How does an antibody grip a surface where exposed strands mix greasy side chains with acidic ones, and polar helices line the edges? It has to cover the hydrocarbon without leaving charges or backbone groups stranded. That is the problem at this site on a 3'-5' exonuclease from Thiomicrorhabdus indica. All structures and outcomes here come from computational prediction, and real binding may differ.

Target: MQIILYDTEFTAWEGSQERNWSLHWEYKEIIQFSAKKLHLTAQNFDLIDEFHTFVKPIKNVQLSNYIMELTKINQDQIEQGLSAQQLFSEIHQFSENFEVPMYSWGNDLHVLEETAHIHNICLKHLNSCDLRPIFEQFSINTNVSSGQLFKNFDIDLSIQEHNALDDTLSLYESLKQLHKQNPKKLVTLFTDESP

Starting antibody Fv: VH: QVQLLESGGGLVQPGGSLRLSCAASGFTFPFASLSWVRQAPGKGLEWVSGIYGFNSDTYYADSVKGRFTISRDNSKNTLYLQMNSLRAEDTAVYYCARNGDPLGPPKYLDYWGQGTLVTVSS VL: QSVLTQPPSASGTPGQRVTISCSGSSSNMKFLKISWYQQLPGTAPKLLIYKNNNRPSGVPDRFSGSKSGTSASLAISGLQSEDEADYYCSAMIFSTKTMVFGGGTKLTVL

A model of the two together, with the target as the first chain:
């Protein structure tokens, strides 16, 4: 079977999480997207495609100092990024017309939907699921960030937290350890979670 | 107009060292992904090395790992290939090429330089 | 052995359609995105096709790419004498983050 692991970074300001982006000017727009496509069987854990990009926001064009400090993404990087229309076109192709299920650490589907809504983009048939329940079946503590997940497995990685590429690498390497531990159980869990 | 111009090729003895340069213009260099590809006389193309735009990660073909180092200087819009412990089989025309996906691995190469010849001979 | 295998030569007559194949093992070929390059004598390679079937701006529509099962193909319709060149297929190997080329196909226009 094929699956996609992905992560996003998005616009935020000091206090945004506590406010749930509730100020009238406060939009949650993707500024970085990273994904890894896997061929997964009981015998195989193969990385078969990758995609990474910066993305230009349209409601809050200038990045806050808060999000730049948190993510280390600068204004020049996002200005060379894709438009949201181009991003979702690339996601559509990468996911084989939304047929390959996508997994994030928590509710990144909500971030995809909010950005798509701002741009009047339809995500009908997008298959996105939370990866955390699968890790919970292996008794892994999922009350950690995606960038810290790999530390549960004694994996030697040098990553920057709040970077979609490095956070996705943490997810990928952590999932590989579950596959080494019990590959048939892992495949069964993905088959049961996939619609 | 995208331009890539290689230089620094020449004749070198086995075990020697040489540094190739690729001067780039016509695109935003600091975030571009770039590759070196070589072609031995009368032979096919062989990808040698790549450097990725986002994080400057470097990758190498097995045939050159440990001997070659790719790097770039964003202030000079220049890509480099440092070649050490050269062997006769490294004799080739070396091309600089741009990745058509600027933020990812080299999925395809959309612009190529004209190449510089490296000859490794006693 | 090369991951991507091409016939060493191909030929056709002016005005005809020629197809050049690129093959790998069935398991890895299914997932590859194939690009194609033309190399005229004494020149640098030029991109013809990327992501299996996309043409960059400036490449004539008589060049087309396709992929089916274990094989990818470059097709040249309306063959012209100036199409006499070497043709290479290429793909990214994501497990190693390296690029590979096929051995090349020398096209002769008869």
């Amino acid at each position: 079977m094929q699956i996609i692991l992905y992560d996003t970074e998005f616009t935020a300001w000091e206090g945004s999480q506590e406010r749930n982006w509730s100020l009238h000017w406060e939009y949650k727009e993707i500024i970085q997207f990273s994904a890894k496509k896997l061929h997964l069987t009981a015998q195989n854990f193969d990385l078969i495609d990758e995609f990474h990009t910066f993305v230009k926001p349209i409601k809050n064009v200038q990045l806050s100092n808060y999000i730049m400090e948190l993510t280390k993404i600068n204004q020049d990087q996002i200005e060379q990024g894709l438009s949201a229309q181009q991003l979702f076109s690339e996601i559509h192709q990468f996911s084989e017309n939304f047929e390959v299920p996508m997994y994030s650490w928590g509710n990144d589907l909500h971030v995809l939907e909010e950005t798509a809504h701002i741009h009047n983009i339809c995500l009908k048939h997008l298959n996105s699921c939370d990866l955390r329940p699968i890790f919970e079946q292996f008794s892994i503590n999922t009350n950690v960030s995606s960038g810290q997940l790999f530390k549960n497995f004694d994996i030697d990685l040098s990553i920057q937290e709040h970077n979609a590429l490095d956070d996705t690498l943490s997810l990928y390497e952590s999932l590989k350890q579950l596959h080494k531990q019990n590959p048939k159980k892992l495949v069964t869990l993905f088959t049961d979670e996939s619609p | 107009q995208v331009q890539l111009l290689e230089s620094g090729g020449g004749l070198v003895q086995p075990g020697g060292s040489l540094r190739l340069s690729c001067a780039a213009s016509g695109f935003t260099f600091p975030f571009a992904s770039l590759s070196w590809v070589r072609q031995a006389p009368g032979k096919g193309l062989e990808w040698v090395s790549g450097i990725y735009g986002f994080n400057s990660d470097t990758y190498y073909a097995d045939s050159v790992k440990g001997r070659f180092t790719i790097s770039r200087d964003n202030s000079k819009n220049t890509l480099y290939l440092q070649m050490n412990s050269l062997r006769a089989e490294d004799t080739a025309v070396y091309y600089c090429a741009r990745n058509g996906d600027p933020l990812g691995p080299p999925k395809y190469l959309d612009y190529w330089g004209q190449g510089t010849l490296v000859t490794v001979s006693s | 052995q090369s991951v991507l295998t091409q016939p060493p030569s191909a030929s056709g007559t002016p005005g005809q359609r020629v197809t050049i194949s690129c093959s790998g093992s069935s398991s890895n070929m299914k997932f590859l995105k194939i690009s194609w390059y033309q190399q005229l004598p004494g020149t640098a390679p030029k991109l013809l096709i990327y992501k299996n079937n996309n043409r960059p701006s400036g490449v004539p529509d008589r060049f087309s790419g396709s992929k089916s099962g274990t094989s990818a193909s470059l097709a040249i319709s309306g063959l012209q004498s100036e199409d006499e060149a070497d043709y290479y297929c290429s793909a990214m190997i994501f497990s190693t983050k390296t690029m590979v080329f096929g051995g090349g196909t020398k096209l002769t226009v008869l």

H: and L: mark the antibody's heavy and light chains, each numbered sequentially, and unprefixed residues belong to the target. Each candidate is made from the running best and compared with it.

What do H:Phe54→Asn, L:Lys51→His and L:Phe94→Arg do to affinity? H:Phe54 rests on His52, Phe54 and Leu165, L:Lys51 pairs with Glu90, and L:Phe94 covers the strand from Leu47 to Glu50. Predicted affinity falls sharply. No reliable complex emerges, perhaps because two aromatic contacts and a salt bridge go at once.

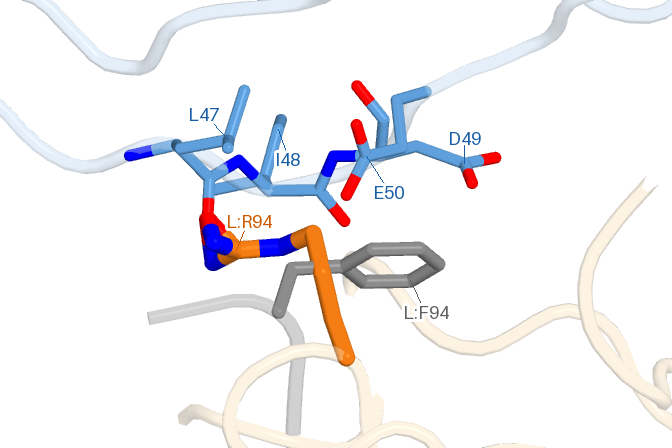
L:Phe94→Arg beside Leu47 to Glu50, with the old side chain gray, the new one orange and target residues blue. Throughout, dashed lines are the polar contacts of just the one model drawn; the text goes by what most predictions agree on, which may be fewer bonds.

Does a candidate with H:Phe31→Val, H:Pro102→Ile and H:Gly104→Asp lose affinity? H:Phe31 leans on Gln77 and Gln80, while the other two, in CDR-H3, have no stable contact. No, it is predicted to gain, and becomes the running best. H:Val31 keeps Gln80, H:Ile102 finds no lasting partner, and H:Asp104 hydrogen-bonds to His52, backbone to backbone. The loop may now fit the strand better, though no swap is isolated.

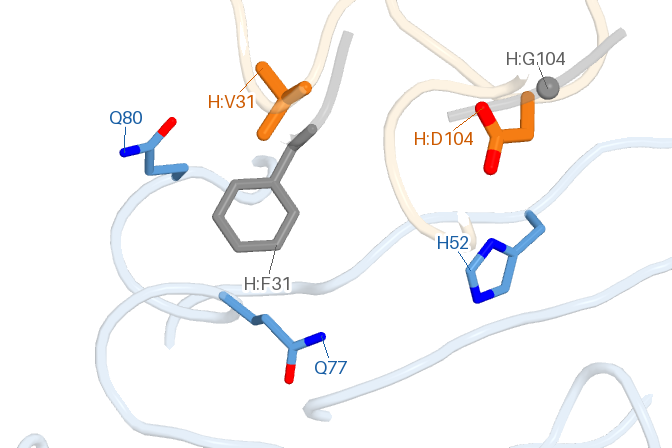
H:Phe31→Val and H:Gly104→Asp with His52, Gln77 and Gln80.

How do H:Asp104→Gly, H:Lys107→Tyr, L:Asn28→Ile and L:Ser95→Asn affect the bound state? H:Asp104 holds His52, H:Lys107 binds the Asp49 carboxylate and Glu50 backbone, L:Asn28 meets Asp46, and L:Ser95 grazes Leu47. Modelled stability is about the same, so the running best stays. The His52 bond goes, but H:Tyr107 hydrogen-bonds to Asp49 and L:Ile28 still meets Asp46. Losses and gains may cancel.

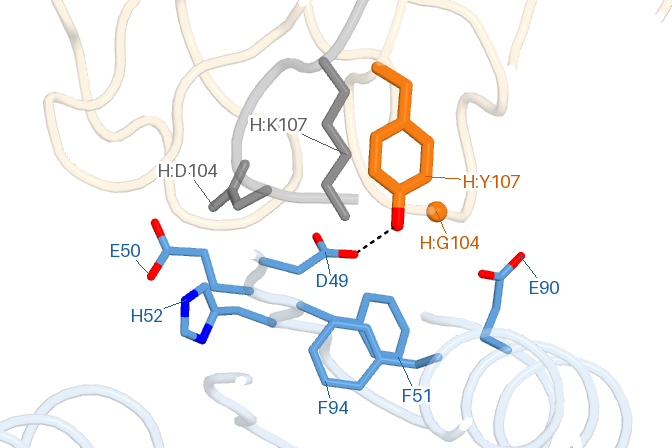
H:Lys107→Tyr and H:Asp104→Gly with Asp49 to His52.

Is the pair H:Lys107→Tyr and L:Lys97→Tyr enhancing, reducing or neutral? The lysines form salt bridges with Asp49 and Glu50 respectively, though L:Lys97 also lies near positive Lys36. It strongly reduces predicted affinity. The complex cannot be placed with confidence. Since H:Tyr107 was tolerated before, the likely cost is changing L:Lys97 or removing both charges together.

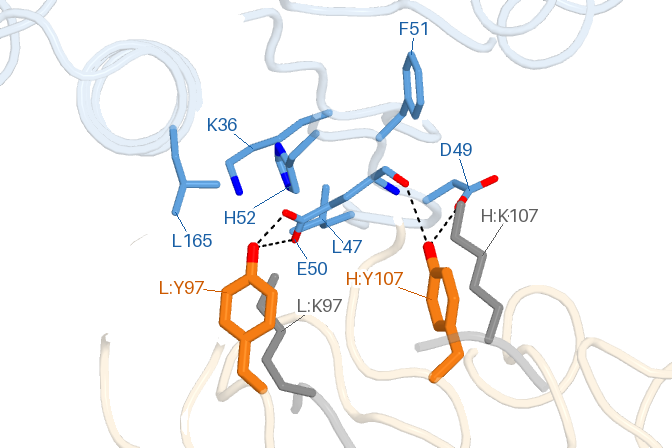
L:Lys97→Tyr and H:Lys107→Tyr with Lys36, Asp49 and Glu50.

Would H:Thr28→Asn, H:Phe54→Tyr, L:Phe31→Ser and L:Phe94→Val help or hurt? H:Thr28 brushes Gln80, H:Phe54 sits on His52 and Phe54, L:Phe31 on His39 and Ile48, and L:Phe94 on its strand. They are predicted to hurt. H:Tyr54 shifts to Gln77, L:Ser31 loses His39 and L:Val94 loses Ile48. The smaller light-chain residues probably cover too little surface.

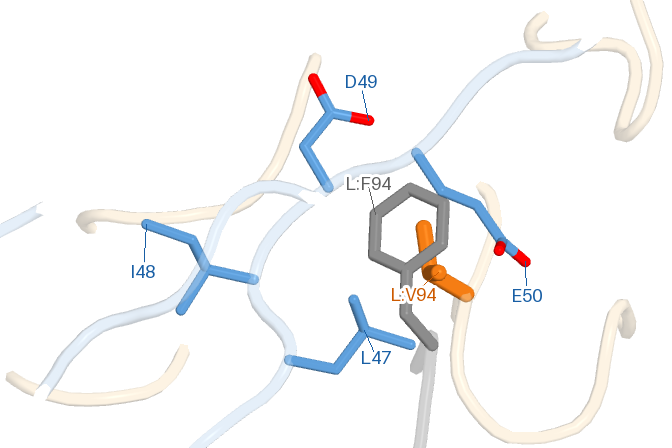
L:Phe94→Val with Leu47 to Glu50.

What do L:Asn28→Ile and L:Ser95→Glu do to affinity? The asparagine lies against Asp46, and the serine only skims Leu47. They raise predicted affinity, and both enter the running best. L:Ile28 stays on Asp46, while L:Glu95 gains a hydrogen bond to Tyr172 and a salt bridge with Lys176. Reaching this helix is the likeliest benefit.

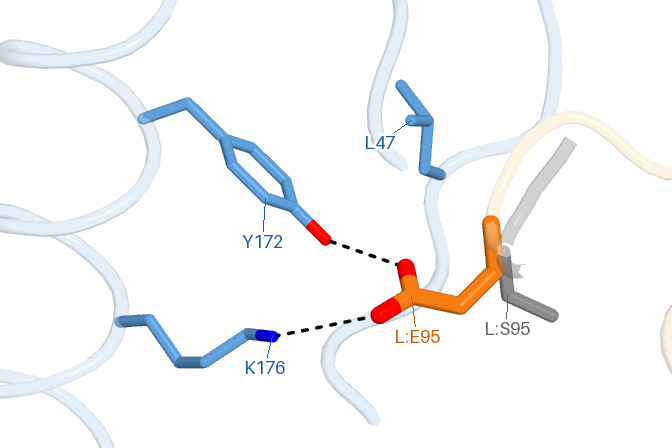
L:Ser95→Glu with Leu47, Tyr172 and Lys176.

Is affinity lost with L:Phe31→Tyr, L:Phe94→Met and L:Glu95→Asp? L:Phe31 touches Gln2, His39 and Ile48, L:Phe94 spans Leu47 to Glu50, and L:Glu95 holds Tyr172 and Lys176. Yes, the predicted loss is large. L:Tyr31 adds a hydrogen bond to His39, but L:Met94 misses Ile48 and L:Asp95 has no steady partner. Aspartate, one carbon shorter, seems unable to reach the helix.

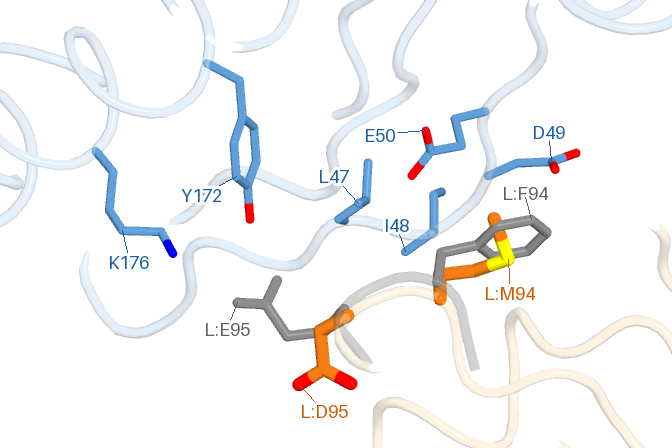
L:Phe94→Met and L:Glu95→Asp with Leu47 to Glu50, Tyr172 and Lys176.

How does the bound state respond to H:Phe54→Val, L:Lys51→Tyr, L:Phe94→Arg and L:Lys97→Arg? H:Phe54 covers His52 and Phe54, L:Lys51 grazes Glu90, L:Phe94 lines its strand, and L:Lys97 pairs with Glu50. The modelled complex is severely destabilised. No dependable arrangement is found. As in the first candidate, both rings are gone, and arginine may be a poor cover for Leu47 and Ile48.

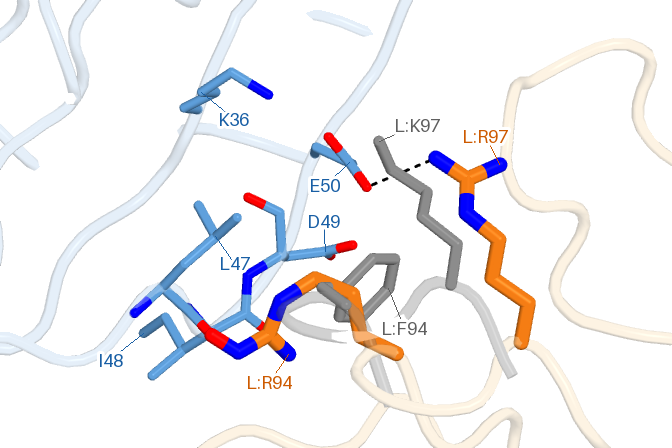
L:Phe94→Arg and L:Lys97→Arg with Lys36 and Leu47 to Glu50.

Are H:Asn55→Leu, L:Ile28→Asn and L:Lys97→His enhancing, reducing or neutral? The original residues brush Leu165, rest on Asp46 and pair with Glu50, respectively. They reduce predicted affinity. H:Leu55 gains His52 and Phe54, but L:Asn28 hardly reaches Asp46 and L:Glu95 lets go of Tyr172. Mostly uncharged, L:His97 offers Glu50 a hydrogen bond, probably a weak substitute for a salt bridge.

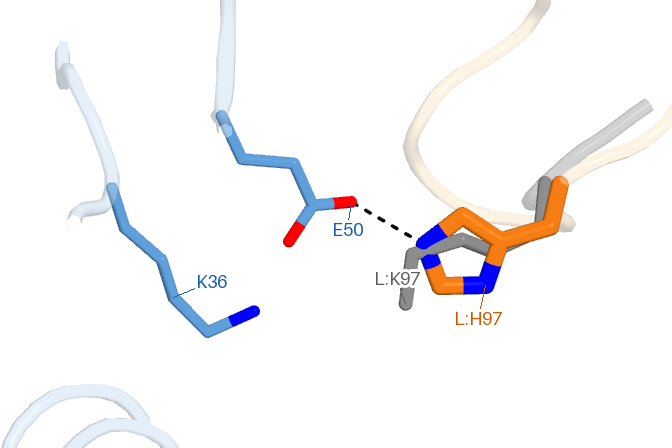
L:Lys97→His with Lys36 and Glu50.

Would H:Phe54→Tyr with H:Leu103→Ile help or hurt? The ring contacts His52 and Phe54, and the leucine meets Phe51, Thr53, Leu82 and Glu90. Neither, really, according to the prediction, and the running best stands. H:Tyr54 keeps the same partners, while H:Ile103 retains only Phe51. The contacts do not explain why that costs so little.

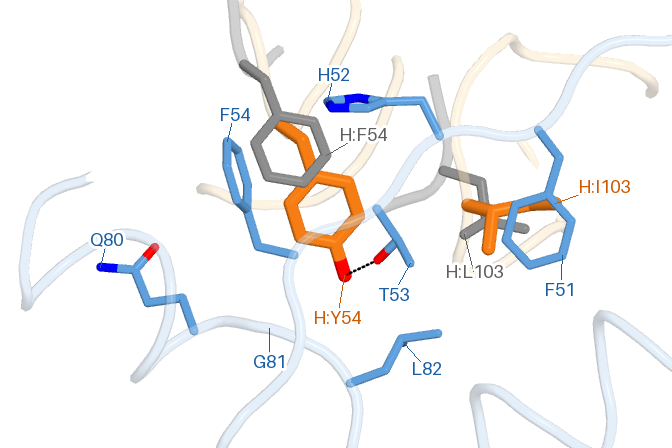
H:Phe54→Tyr and H:Leu103→Ile with Phe51 to Phe54 and Leu82.

What happens to affinity with H:Pro105→Arg and L:Phe94→Lys? The proline lies against Glu50, and the phenylalanine along Leu47 to Glu50. Predicted affinity drops steeply. The model finds no convincing way to dock. Despite the nearby acids, added positive charge apparently cannot replace the packing these two provide.

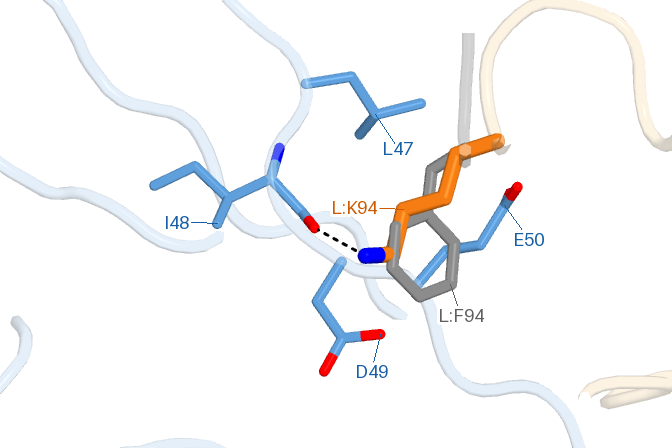
L:Phe94→Lys with Leu47 to Glu50.

Do H:Ile102→Pro and H:Leu103→Ile cost affinity? H:Ile102 now touches Gly81 and Leu82, and H:Leu103 reaches Phe51, Thr53, Leu82 and Glu90. No, predicted affinity is roughly preserved, and the running best is kept. H:Pro102 makes only glancing contact, while H:Ile103 holds Phe51 and Thr53. This part of the loop seems to tolerate some hydrophobic reshaping.

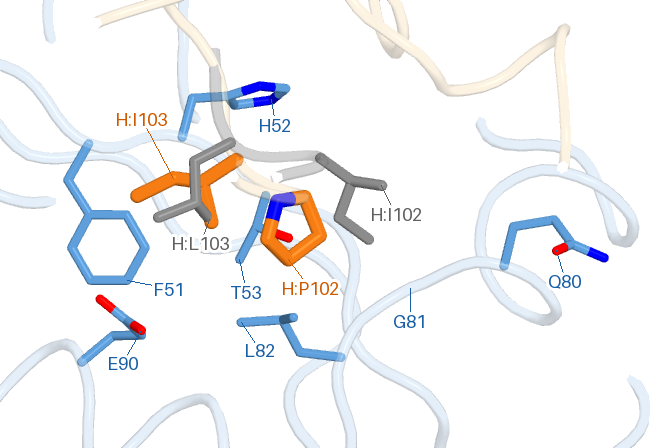
H:Leu103→Ile and H:Ile102→Pro with Phe51, Thr53, Gly81 and Leu82.

How do H:Thr28→Asn, H:Lys107→Tyr and L:Ser27→Thr affect the bound state? H:Thr28 rests on Gln80, H:Lys107 grips Asp49 and the Glu50 backbone, and L:Ser27 skims Asp46. The model destabilises it. H:Asn28 and H:Tyr107 hydrogen-bond to Gln80 and Asp49, and L:Lys33 picks up an Asp49 salt bridge. However, H:Leu103 slips off Thr53 and Leu82, and L:Glu95 nears negative Glu173, which may outweigh those gains.

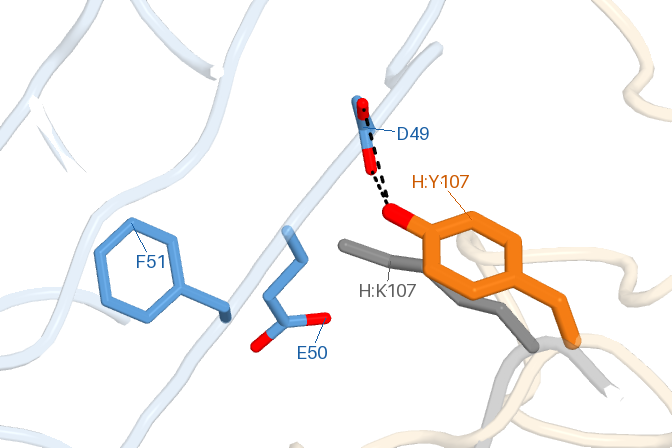
H:Lys107→Tyr with Asp49, Glu50 and Phe51.

Are H:Asn55→Arg, H:Leu103→Val, L:Ser27→Asn and L:Ile28→Gly enhancing, reducing or neutral? H:Asn55 grazes Leu165, H:Leu103 sits among Phe51, Thr53, Leu82 and Glu90, and the light-chain pair borders Asp46. They reduce computed affinity. H:Arg55 pairs with Asp166, but H:Val103 keeps only Phe51, the light-chain pair leaves Asp46, and L:Glu95 loses both helix partners. The loosened light chain is a plausible cause.

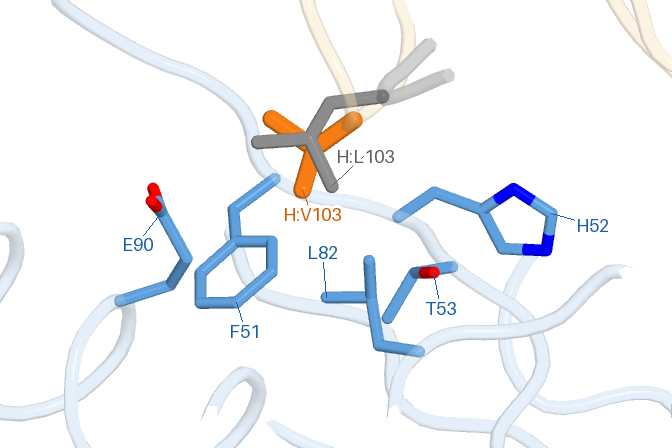
H:Leu103→Val with Phe51, Thr53, Leu82 and Glu90.

Would H:Leu103→Ala, H:Lys107→His, L:Phe31→Ser and L:Phe94→Trp help or hurt? The heavy-chain pair holds the strand from Asp49 to Thr53, while the two rings flank Ile48. They are predicted to hurt badly. No trustworthy complex forms. Packing and charge are stripped from several places at once, so tryptophan cannot be judged separately.

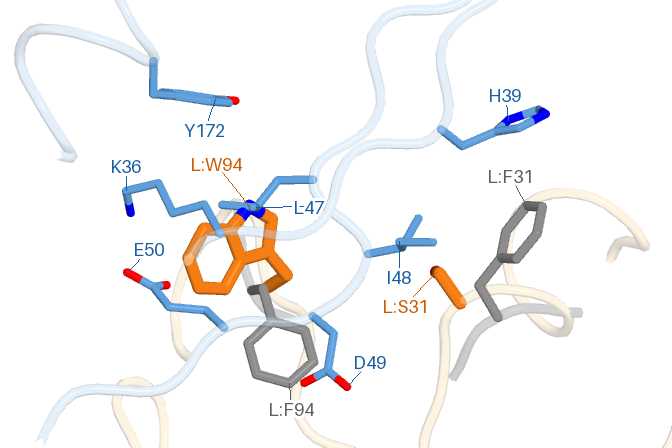
L:Phe94→Trp and L:Phe31→Ser, laid onto the earlier design's pose, with His39 and Leu47 to Glu50.

What do H:Phe54→Tyr, H:Asn99→Ser, H:Leu103→Ile and H:Pro105→Val do to affinity? H:Phe54 meets His52 and Phe54, H:Asn99 has no stable partner, H:Leu103 touches Phe51, Thr53, Leu82 and Glu90, and H:Pro105 lies on Glu50. Predicted affinity rises, making this the running best. H:Tyr54 hydrogen-bonds to Gln32 and Asn163 and adds Leu165. H:Ile103 contacts Thr53, Phe54, Gln80 and Gly81, and its backbone bonds to His52. H:Val105 stays on Glu50, and H:Ser99 remains unengaged. The tyrosine and isoleucine were neutral as a pair, so the other two swaps may let the loop settle differently.

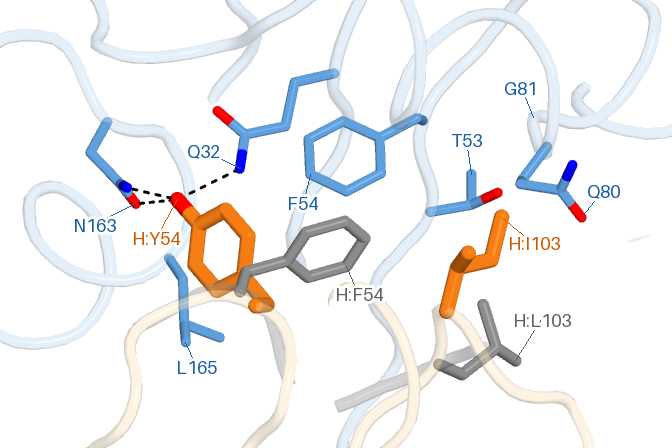
H:Leu103→Ile and H:Phe54→Tyr, the old binder laid onto the new pose, with Gln32, Thr53, Phe54, Gln80 and Asn163.

Does a candidate with H:Tyr52→Asp and L:Glu95→Arg lose affinity? The tyrosine rests on Leu165, and the glutamate pairs with Lys176. Yes, in the prediction it does. H:Asp52 has no lasting contact, and L:Arg95 merely brushes Asp46 and Leu47. Both lost contacts probably matter, since aspartate suits leucine poorly and arginine shares the charge of Lys176.

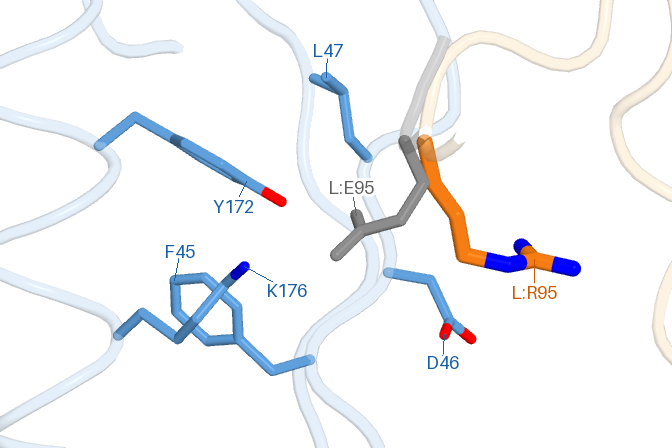
L:Glu95→Arg with Asp46, Leu47, Tyr172 and Lys176.

The overall best carries H:Phe31→Val, H:Phe54→Tyr, H:Asn99→Ser, H:Pro102→Ile, H:Leu103→Ile, H:Gly104→Asp, H:Pro105→Val, L:Asn28→Ile and L:Ser95→Glu. It is predicted to bind far better than the start, through a confidently modelled interface.

Its sequence: VH: QVQLLESGGGLVQPGGSLRLSCAASGFTFPVASLSWVRQAPGKGLEWVSGIYGYNSDTYYADSVKGRFTISRDNSKNTLYLQMNSLRAEDTAVYYCARSGDIIDVPKYLDYWGQGTLVTVSS VL: QSVLTQPPSASGTPGQRVTISCSGSSSIMKFLKISWYQQLPGTAPKLLIYKNNNRPSGVPDRFSGSKSGTSASLAISGLQSEDEADYYCSAMIFETKTMVFGGGTKLTVL

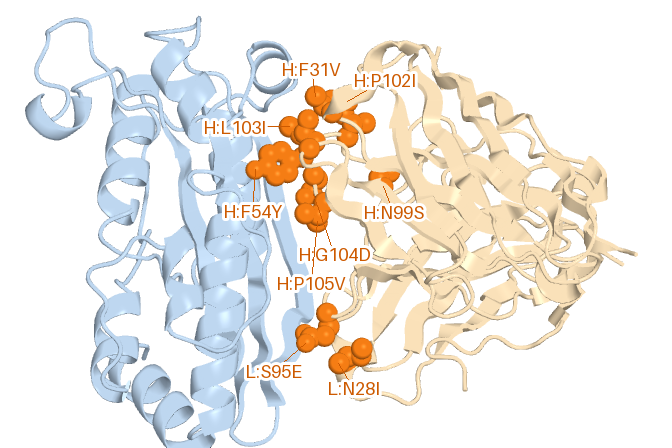
The whole final complex, with the target pale blue, the binder pale orange and side chains that differ from the start as orange spheres.

So what does this target want? The predictions favor phenylalanines at L:31 and L:94 around Ile48, lysines at H:107 and L:97 facing Asp49 and Glu50, and a glutamate at L:95 long enough to reach Lys176. They favor a CDR-H3 with leucine or isoleucine at H:103 and backbone bonding to His52. They also favor aromatic rings at H:52 and H:54 near Leu165, with a hydroxyl at H:54 when the loops let it reach Gln32 and Asn163.

They argue against removing both lysines, shortening or reversing the charge at L:95, and replacing L:Phe94. Every candidate lacking that phenylalanine fares worse, although each carries other swaps too.